Mutating a nanobody against a bacterial MaoC-like protein

The target is a bacterial MaoC-like domain-containing protein, possibly represented here by a single domain. Its site combines helices and loops, with nonpolar side chains, exposed backbone and an arginine.

Target sequence: MAIEKGQTFSGSEKVDKYRPIYYAGASGDFNPIHIDPEFGKMVGLGGAILQGLCTLAFASKTVTDWAGDPGKLKRLKCRFSAPVLMEDTISIQGTVADVQTGRAKIDLKVVNHNGVEVLQQVEAEVEA

Starting nanobody sequence: EVQLVESGGGLVQAGGSLRLSCVASGITVEDSILAWYRQPPGNERDWVATIFSGLIRYADSVKGRFTVSRDNAKNTLYLQMNSLEPEDTATYYCWDFNNRIWGQGTLVTVSS

Here is the predicted structure of the unmutated complex.
Amino acid sequence: MAIEKGQTFSGSEKVDKYRPIYYAGASGDFNPIHIDPEFGKMVGLGGAILQGLCTLAFASKTVTDWAGDPGKLKRLKCRFSAPVLMEDTISIQGTVADVQTGRAKIDLKVVNHNGVEVLQQVEAEVEA
Amino acid sequence: EVQLVESGGGLVQAGGSLRLSCVASGITVEDSILAWYRQPPGNERDWVATIFSGLIRYADSVKGRFTVSRDNAKNTLYLQMNSLEPEDTATYYCWDFNNRIWGQGTLVTVSS
């Protein structure tokens, strides 16, 4: 696949009410803020919130699906910037920002259905 | 290793103000889900406020009187407490939800 500066790609994930529970089983992160909606409401988070690394995994999946090979993803970084709640829809938009010999830099925009960035400074590098 | 160290507690008259600090190490305050709790003498710890990025929420009992803020350069979380009442007397703790770590607490005593 020829990767060119300016190329775009996208992904979307619906966070159903069971997603944090499935991720808890897979990751071992059973923090009540992720699995107990009443606890999340009580402490002001608005309900259970998705694990931040699961949100980052949505970005990872979008990049690797586009690249066609998970092994091509060499670097992925972000800052967590807003909670992801149950029933949120997360949209991922990737843009090829630069292409160097052997590597492409990808800028990612990761927002909820209200346009709020849930991850910021999201950057990936893929083998070109 | 994660550590949270509270300070700024003391004796204050009703109607007065105090600012508490929670200095963090091993985490970045800006990226963390943090809270203030308080434990009145002889009682359980009560939730006071949560901060996560741009989200700040307060318990009803302190809303409008307490303000949470942070100084990212000093890696410090603050609790500005105004219009203090004797019912605000407690040991105040900061809490990191992800690491599940408490600070050692700072005592606030509000006299009538």

Numbering runs sequentially along each chain, without an antibody scheme. All structures and outcomes here come from computation, not measurement.

At the start, the nanobody's CDR1 forms salt bridges to target Arg79, while CDR2 lies along target Val43 to Leu45 and Ser81 to Pro83. Framework Trp47 meets target Val43 and Gly44, and CDR3 reaches the area around target Ile33. Each mutant is made from and compared with the current lead, initially this starting design.

What does Ser53His do in CDR2? The mutant is predicted to bind far more weakly. Serine rests against target Ser81 and hydrogen bonds to its backbone, whereas the histidine version yields no reliable complex. Losing the hydroxyl may matter in this setting.

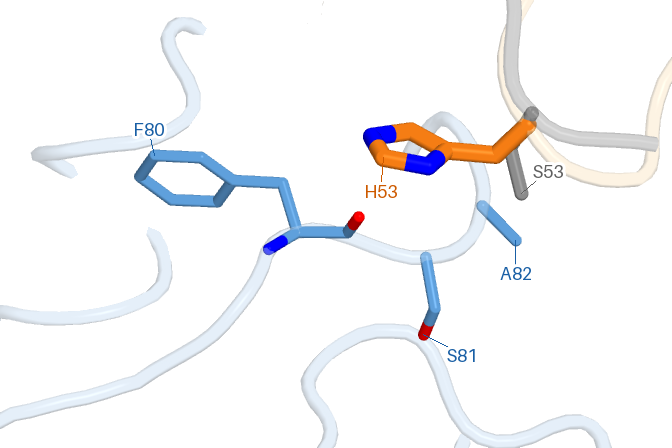
Ser53His beside target Phe80, Ser81 and Ala82, with the old side chain gray, the new one orange and target residues blue. These views use one predicted model apiece and draw its polar contacts as dashes; the description keeps to bonds found in a majority of the models.

How does Asn98Ala in CDR3 fare? Predicted affinity is much lower. The asparagine only grazes target Asn31, Ile33 and His34, yet with alanine the nanobody cannot be placed with confidence. Such light contacts do not explain the loss.

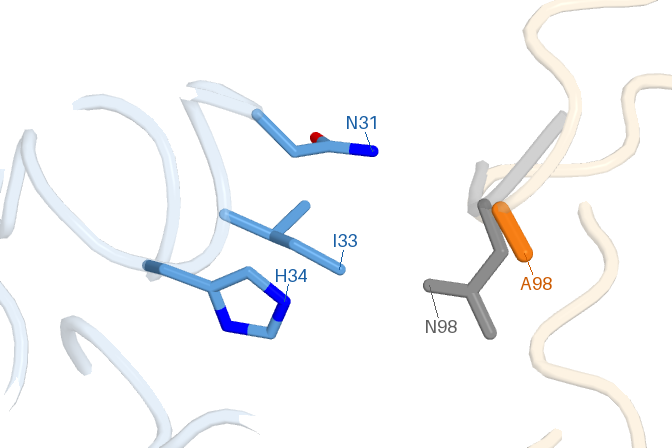
Asn98Ala overlaid on the earlier complex, with target Asn31, Ile33 and His34.

What follows from Thr50Phe in CDR2? Binding is predicted to be far weaker. Threonine hydrogen bonds to the backbone of target Val43. Phenylalanine cannot make that bond and needs more room, either of which could explain why no dependable binding arrangement emerges.

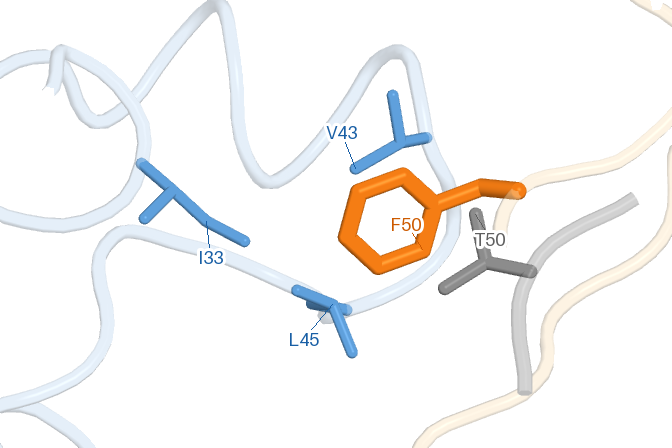
Thr50Phe with target Ile33, Val43 and Leu45.

What is the effect of Phe52Leu, also in CDR2? Predicted affinity falls sharply. The phenyl ring lies against target Ala82 and Pro83, while the leucine mutant has no convincing fit. Both residues are hydrophobic, so the ring's broad, flat shape may be what suits this surface.

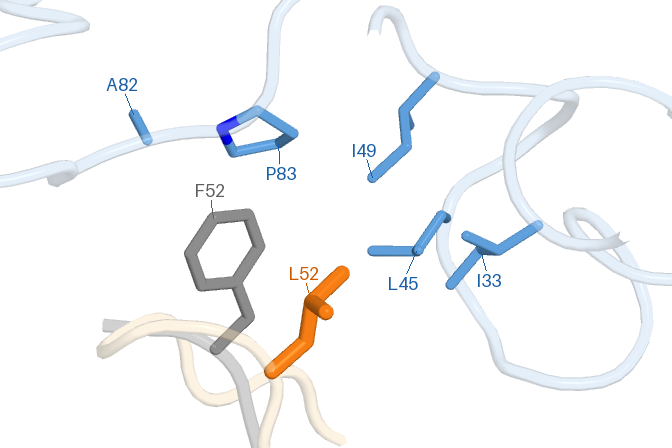
Phe52Leu with target Ile33, Leu45, Ile49, Ala82 and Pro83.

How does Thr50Ser + Phe52Met compare? This mutant is predicted to bind much more weakly, and its placement is uncertain. Serine retains a hydroxyl that could reach the target Val43 backbone, while methionine puts a flexible chain where the ring met target Ala82 and Pro83. Their effects cannot be separated.

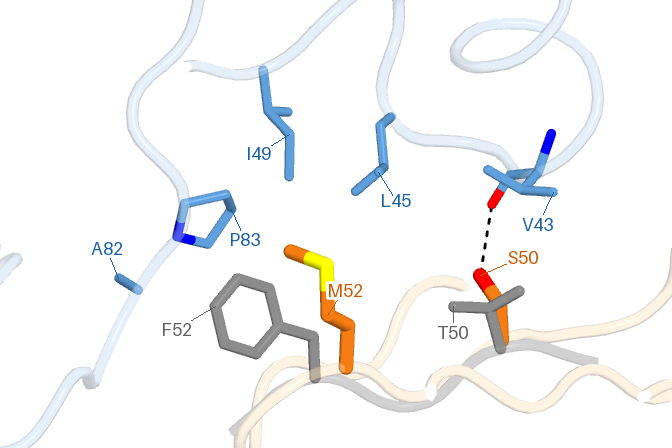
Thr50Ser + Phe52Met with target Val43, Leu45, Ile49, Ala82 and Pro83.

What happens with Asn98His? Predicted affinity is far lower. Histidine is polar, like the asparagine that skims target Asn31, Ile33 and His34, but gives no trustworthy complex. Asparagine may help shape CDR3, although the contacts cannot establish that.

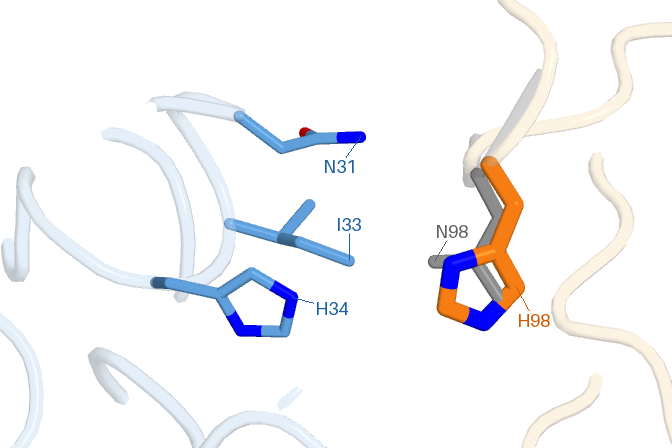
Asn98His overlaid on the earlier complex, with target Asn31, Ile33 and His34.

What does Ser53Phe + Gly54Lys do to CDR2? The mutant is predicted to bind more tightly and becomes the current lead. Phe53 trades serine's hydrogen bond for broader packing across target Phe80, Ser81 and Ala82. Position 54 has no consistent target contact as either glycine or lysine. The ring is a plausible source of the gain, but lysine could act through loop shape, and both mutations carry forward.

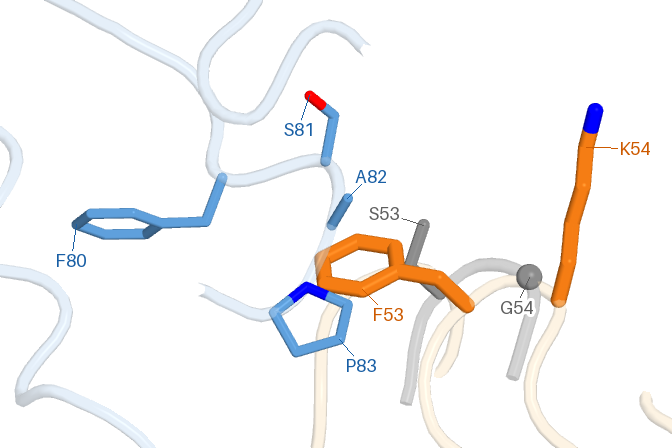
Ser53Phe + Gly54Lys with target Phe80, Ser81, Ala82 and Pro83.

How does Leu55Gln + Arg100Lys fare? Predicted affinity is lower. In CDR2, Leu55 touches target Leu45, a nonpolar pairing that polar glutamine gives up. In CDR3, lysine meets target Asn31 as arginine does. The lost leucine contact is the likelier cause, though neither mutation is tested alone.

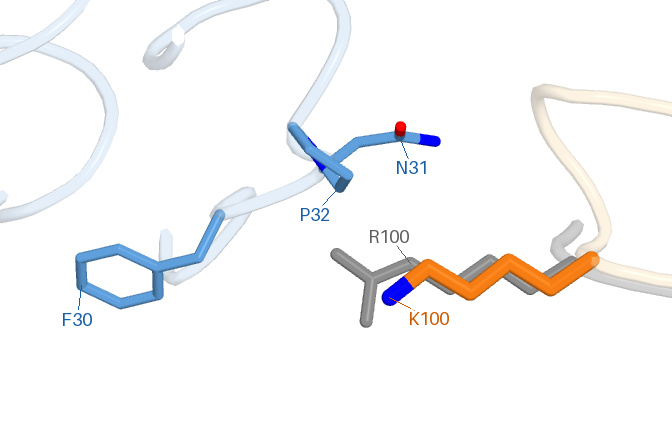
Arg100Lys with target Phe30, Asn31 and Pro32.

What comes of Phe97Tyr in CDR3? It is predicted to bind far more weakly, with no reliable placement. Phe97 nestles against target Ile33, Phe39 and Val43, and its backbone hydrogen bonds to target Asn31. Tyrosine adds only a hydroxyl, which may lack room or a polar partner among these hydrophobic side chains.

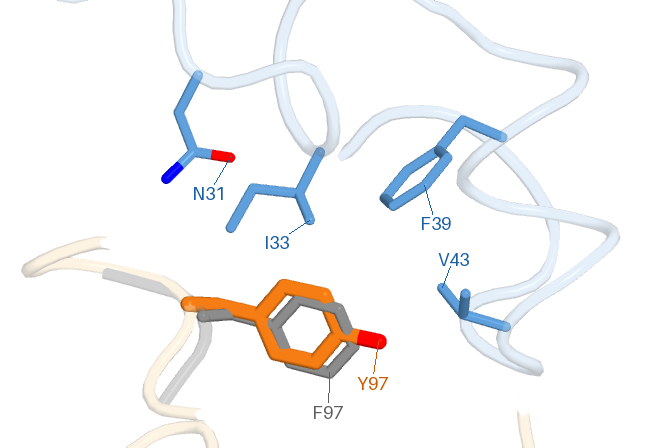
Phe97Tyr with target Asn31, Ile33, Phe39 and Val43.

What is the result of Phe52Ser + Phe53His? Predicted affinity drops steeply. In the current lead, Phe52 contacts target Ile49 and Pro83, and Phe53 covers target Phe80 to Ala82. With both made polar, no credible complex forms in the model. Removing the ring at 52 could suffice, given Phe52Leu, so this says little about histidine.

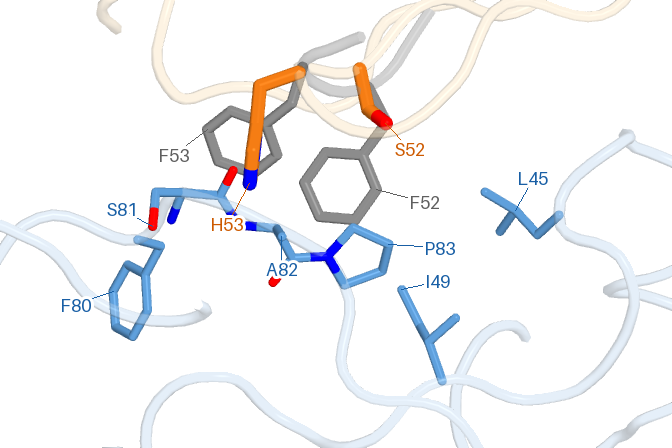
Phe52Ser + Phe53His overlaid on the earlier complex, with target Leu45, Ile49 and Phe80 to Pro83.

How does Thr50Val + Phe53Leu compare? Much weaker binding is predicted, and the fit is unresolved. Valine matches threonine's size but lacks the hydroxyl for bonding to the target Val43 backbone. Leucine removes the ring lying over target Phe80 to Ala82. Either change could be responsible.

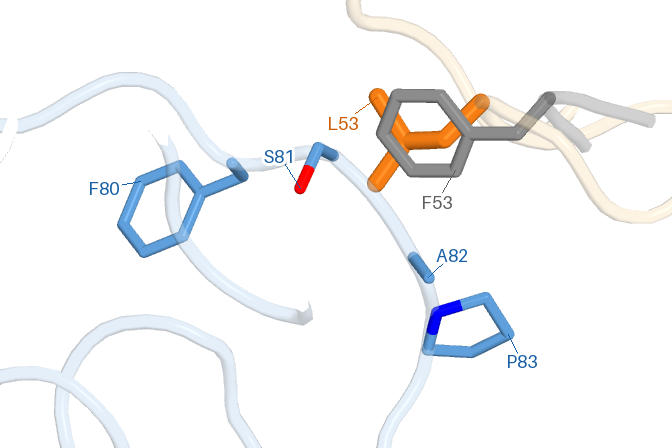
Phe53Leu with target Phe80, Ser81, Ala82 and Pro83.

What does Asp31Trp do in CDR1? Predicted affinity is higher, and this mutant becomes the current lead. The aspartate's salt bridge to target Arg79 gives way to tryptophan packing on that residue, and nanobody Glu30 loses its salt bridge too. Meanwhile, Phe52 gains contact with target Phe80, Ser81 and Ala82, as Phe53 leaves target Phe80 and Ala82. An indole ring can lie favorably against arginine, so this pairing, the CDR2 shift or both may outweigh the lost charge interactions.

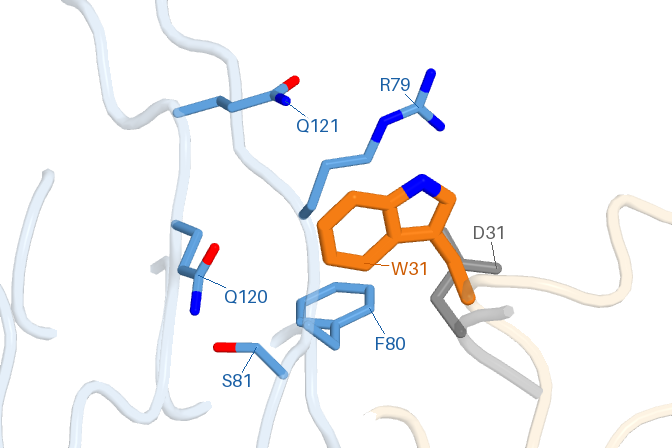
Asp31Trp with target Arg79, Phe80, Ser81, Gln120 and Gln121.

What follows from Asn98Phe? The mutant is predicted to bind far more weakly. Asparagine now just brushes target Asn31 and Ile33, and phenylalanine leaves the complex poorly defined. Small, polar and aromatic replacements have all lowered predicted affinity, suggesting a role particular to asparagine that its target contacts do not reveal.

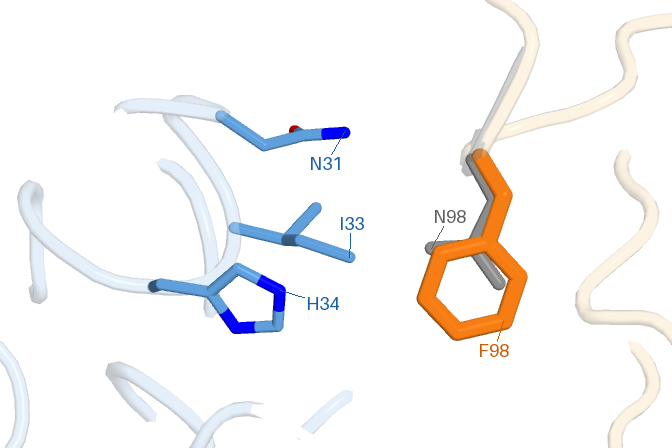
Asn98Phe overlaid on the earlier complex, with target Asn31, Ile33 and His34.

What is the effect of Phe52Val? Predicted affinity is lower. Phenylalanine spans target Phe80 to Pro83, whereas the shorter valine touches target Leu45 and Pro83. Nanobody Phe53 moves back onto target Phe80 and Ala82 and off Gln120, and Trp47 loses its hydrogen bond to the target Val43 backbone. The neighboring ring appears to compensate only in part.

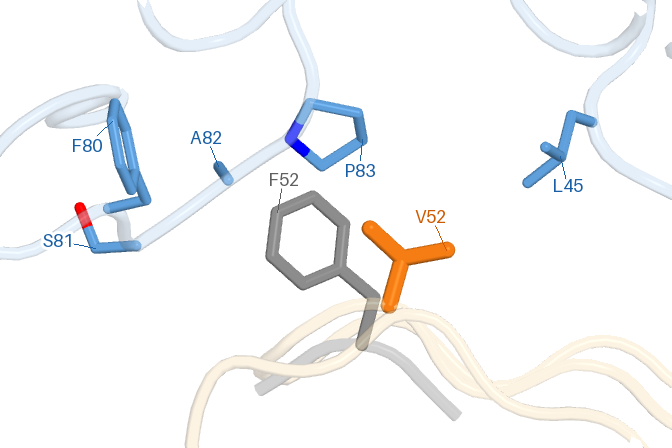
Phe52Val with target Leu45, Phe80, Ser81, Ala82 and Pro83.

How does Leu55Ile fare? Binding is predicted to be much weaker. Leu55 now rests on target Pro83, and its isomer produces no dependable complex. Isoleucine branches closer to the backbone and might disturb the CDR2 turn, but the contact alone does not account for so large an effect.

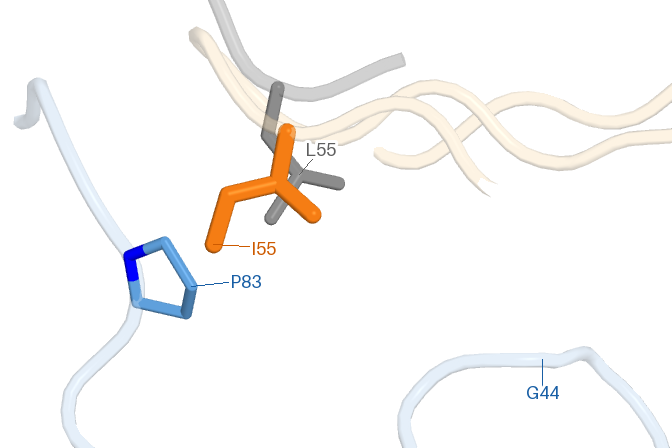
Leu55Ile with target Gly44 and Pro83.

What happens with Arg57Asn in CDR2? It is predicted to bind more tightly and becomes the current lead. Arginine simply lies against target Gly44, while asparagine keeps that contact and adds a hydrogen bond to its backbone. Glycine leaves its backbone accessible, which probably suits a short amide side chain.

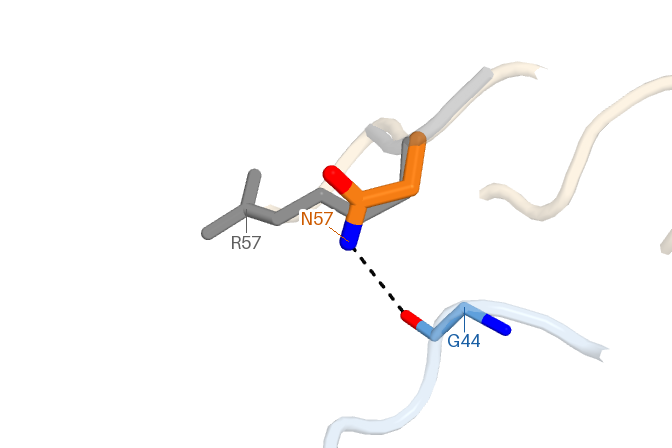
Arg57Asn with target Gly44.

What does Thr28Asp + Phe53His do? Predicted affinity rises, making this the current lead. In CDR1, Thr28 has no lasting target contact, but aspartate forms a salt bridge with target Arg79. His53 keeps phenylalanine's contact with target Ser81 but not Gln120, and nanobody Trp31 now reaches Ser81 too. The salt bridge may drive the gain, though it is not isolated. Histidine at 53 sharply lowered predicted affinity in the starting design, so its effect seems to depend on the surrounding residues.

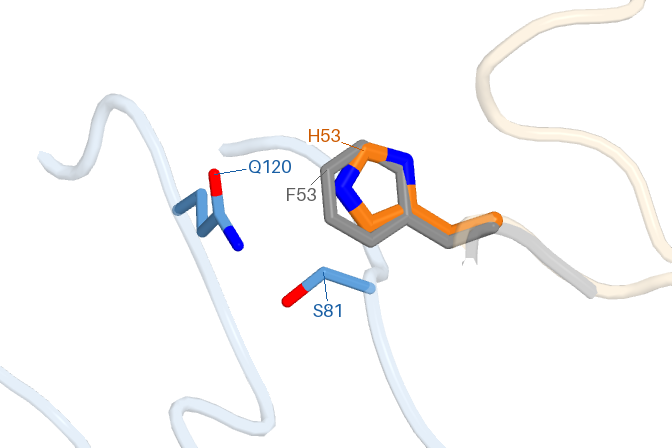
Phe53His with target Ser81 and Gln120.

This last mutant is the best overall, with a confidently modelled interface and far higher predicted affinity than the start. Relative to the starting design, it carries Thr28Asp + Asp31Trp + Ser53His + Gly54Lys + Arg57Asn.

Final nanobody sequence: EVQLVESGGGLVQAGGSLRLSCVASGIDVEWSILAWYRQPPGNERDWVATIFHKLINYADSVKGRFTVSRDNAKNTLYLQMNSLEPEDTATYYCWDFNNRIWGQGTLVTVSS

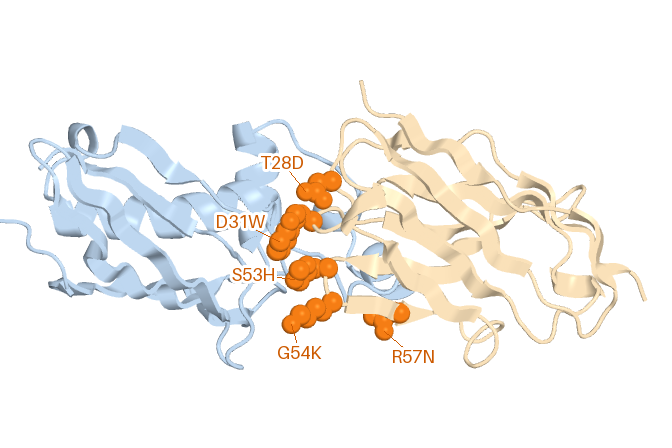
The whole final complex, with the target pale blue, the nanobody pale orange and side chains that differ from the start as orange spheres.

For this target, the predictions favor phenylalanine at two nanobody positions: 97, against target Ile33, Phe39 and Val43, and 52, across target Phe80 to Pro83. Along the target's exposed backbone they favor hydrogen-bonding side chains, with Trp47 and Thr50 at target Val43 and Asn57 at target Gly44. Around target Arg79, the preferred design pairs a large aromatic, Trp31, with an acid, Asp28. Position 53 accommodates phenylalanine or histidine beside target Ser81, depending on context, while Leu55 and Asn98 are best retained.

The predictions argue against adding a hydroxyl to the ring at 97, giving up the ring at 52, putting a bulky hydrophobe at 50 or swapping leucine for isoleucine at 55. They also caution against assuming that a residue with little target contact, such as Asn98, is free to change.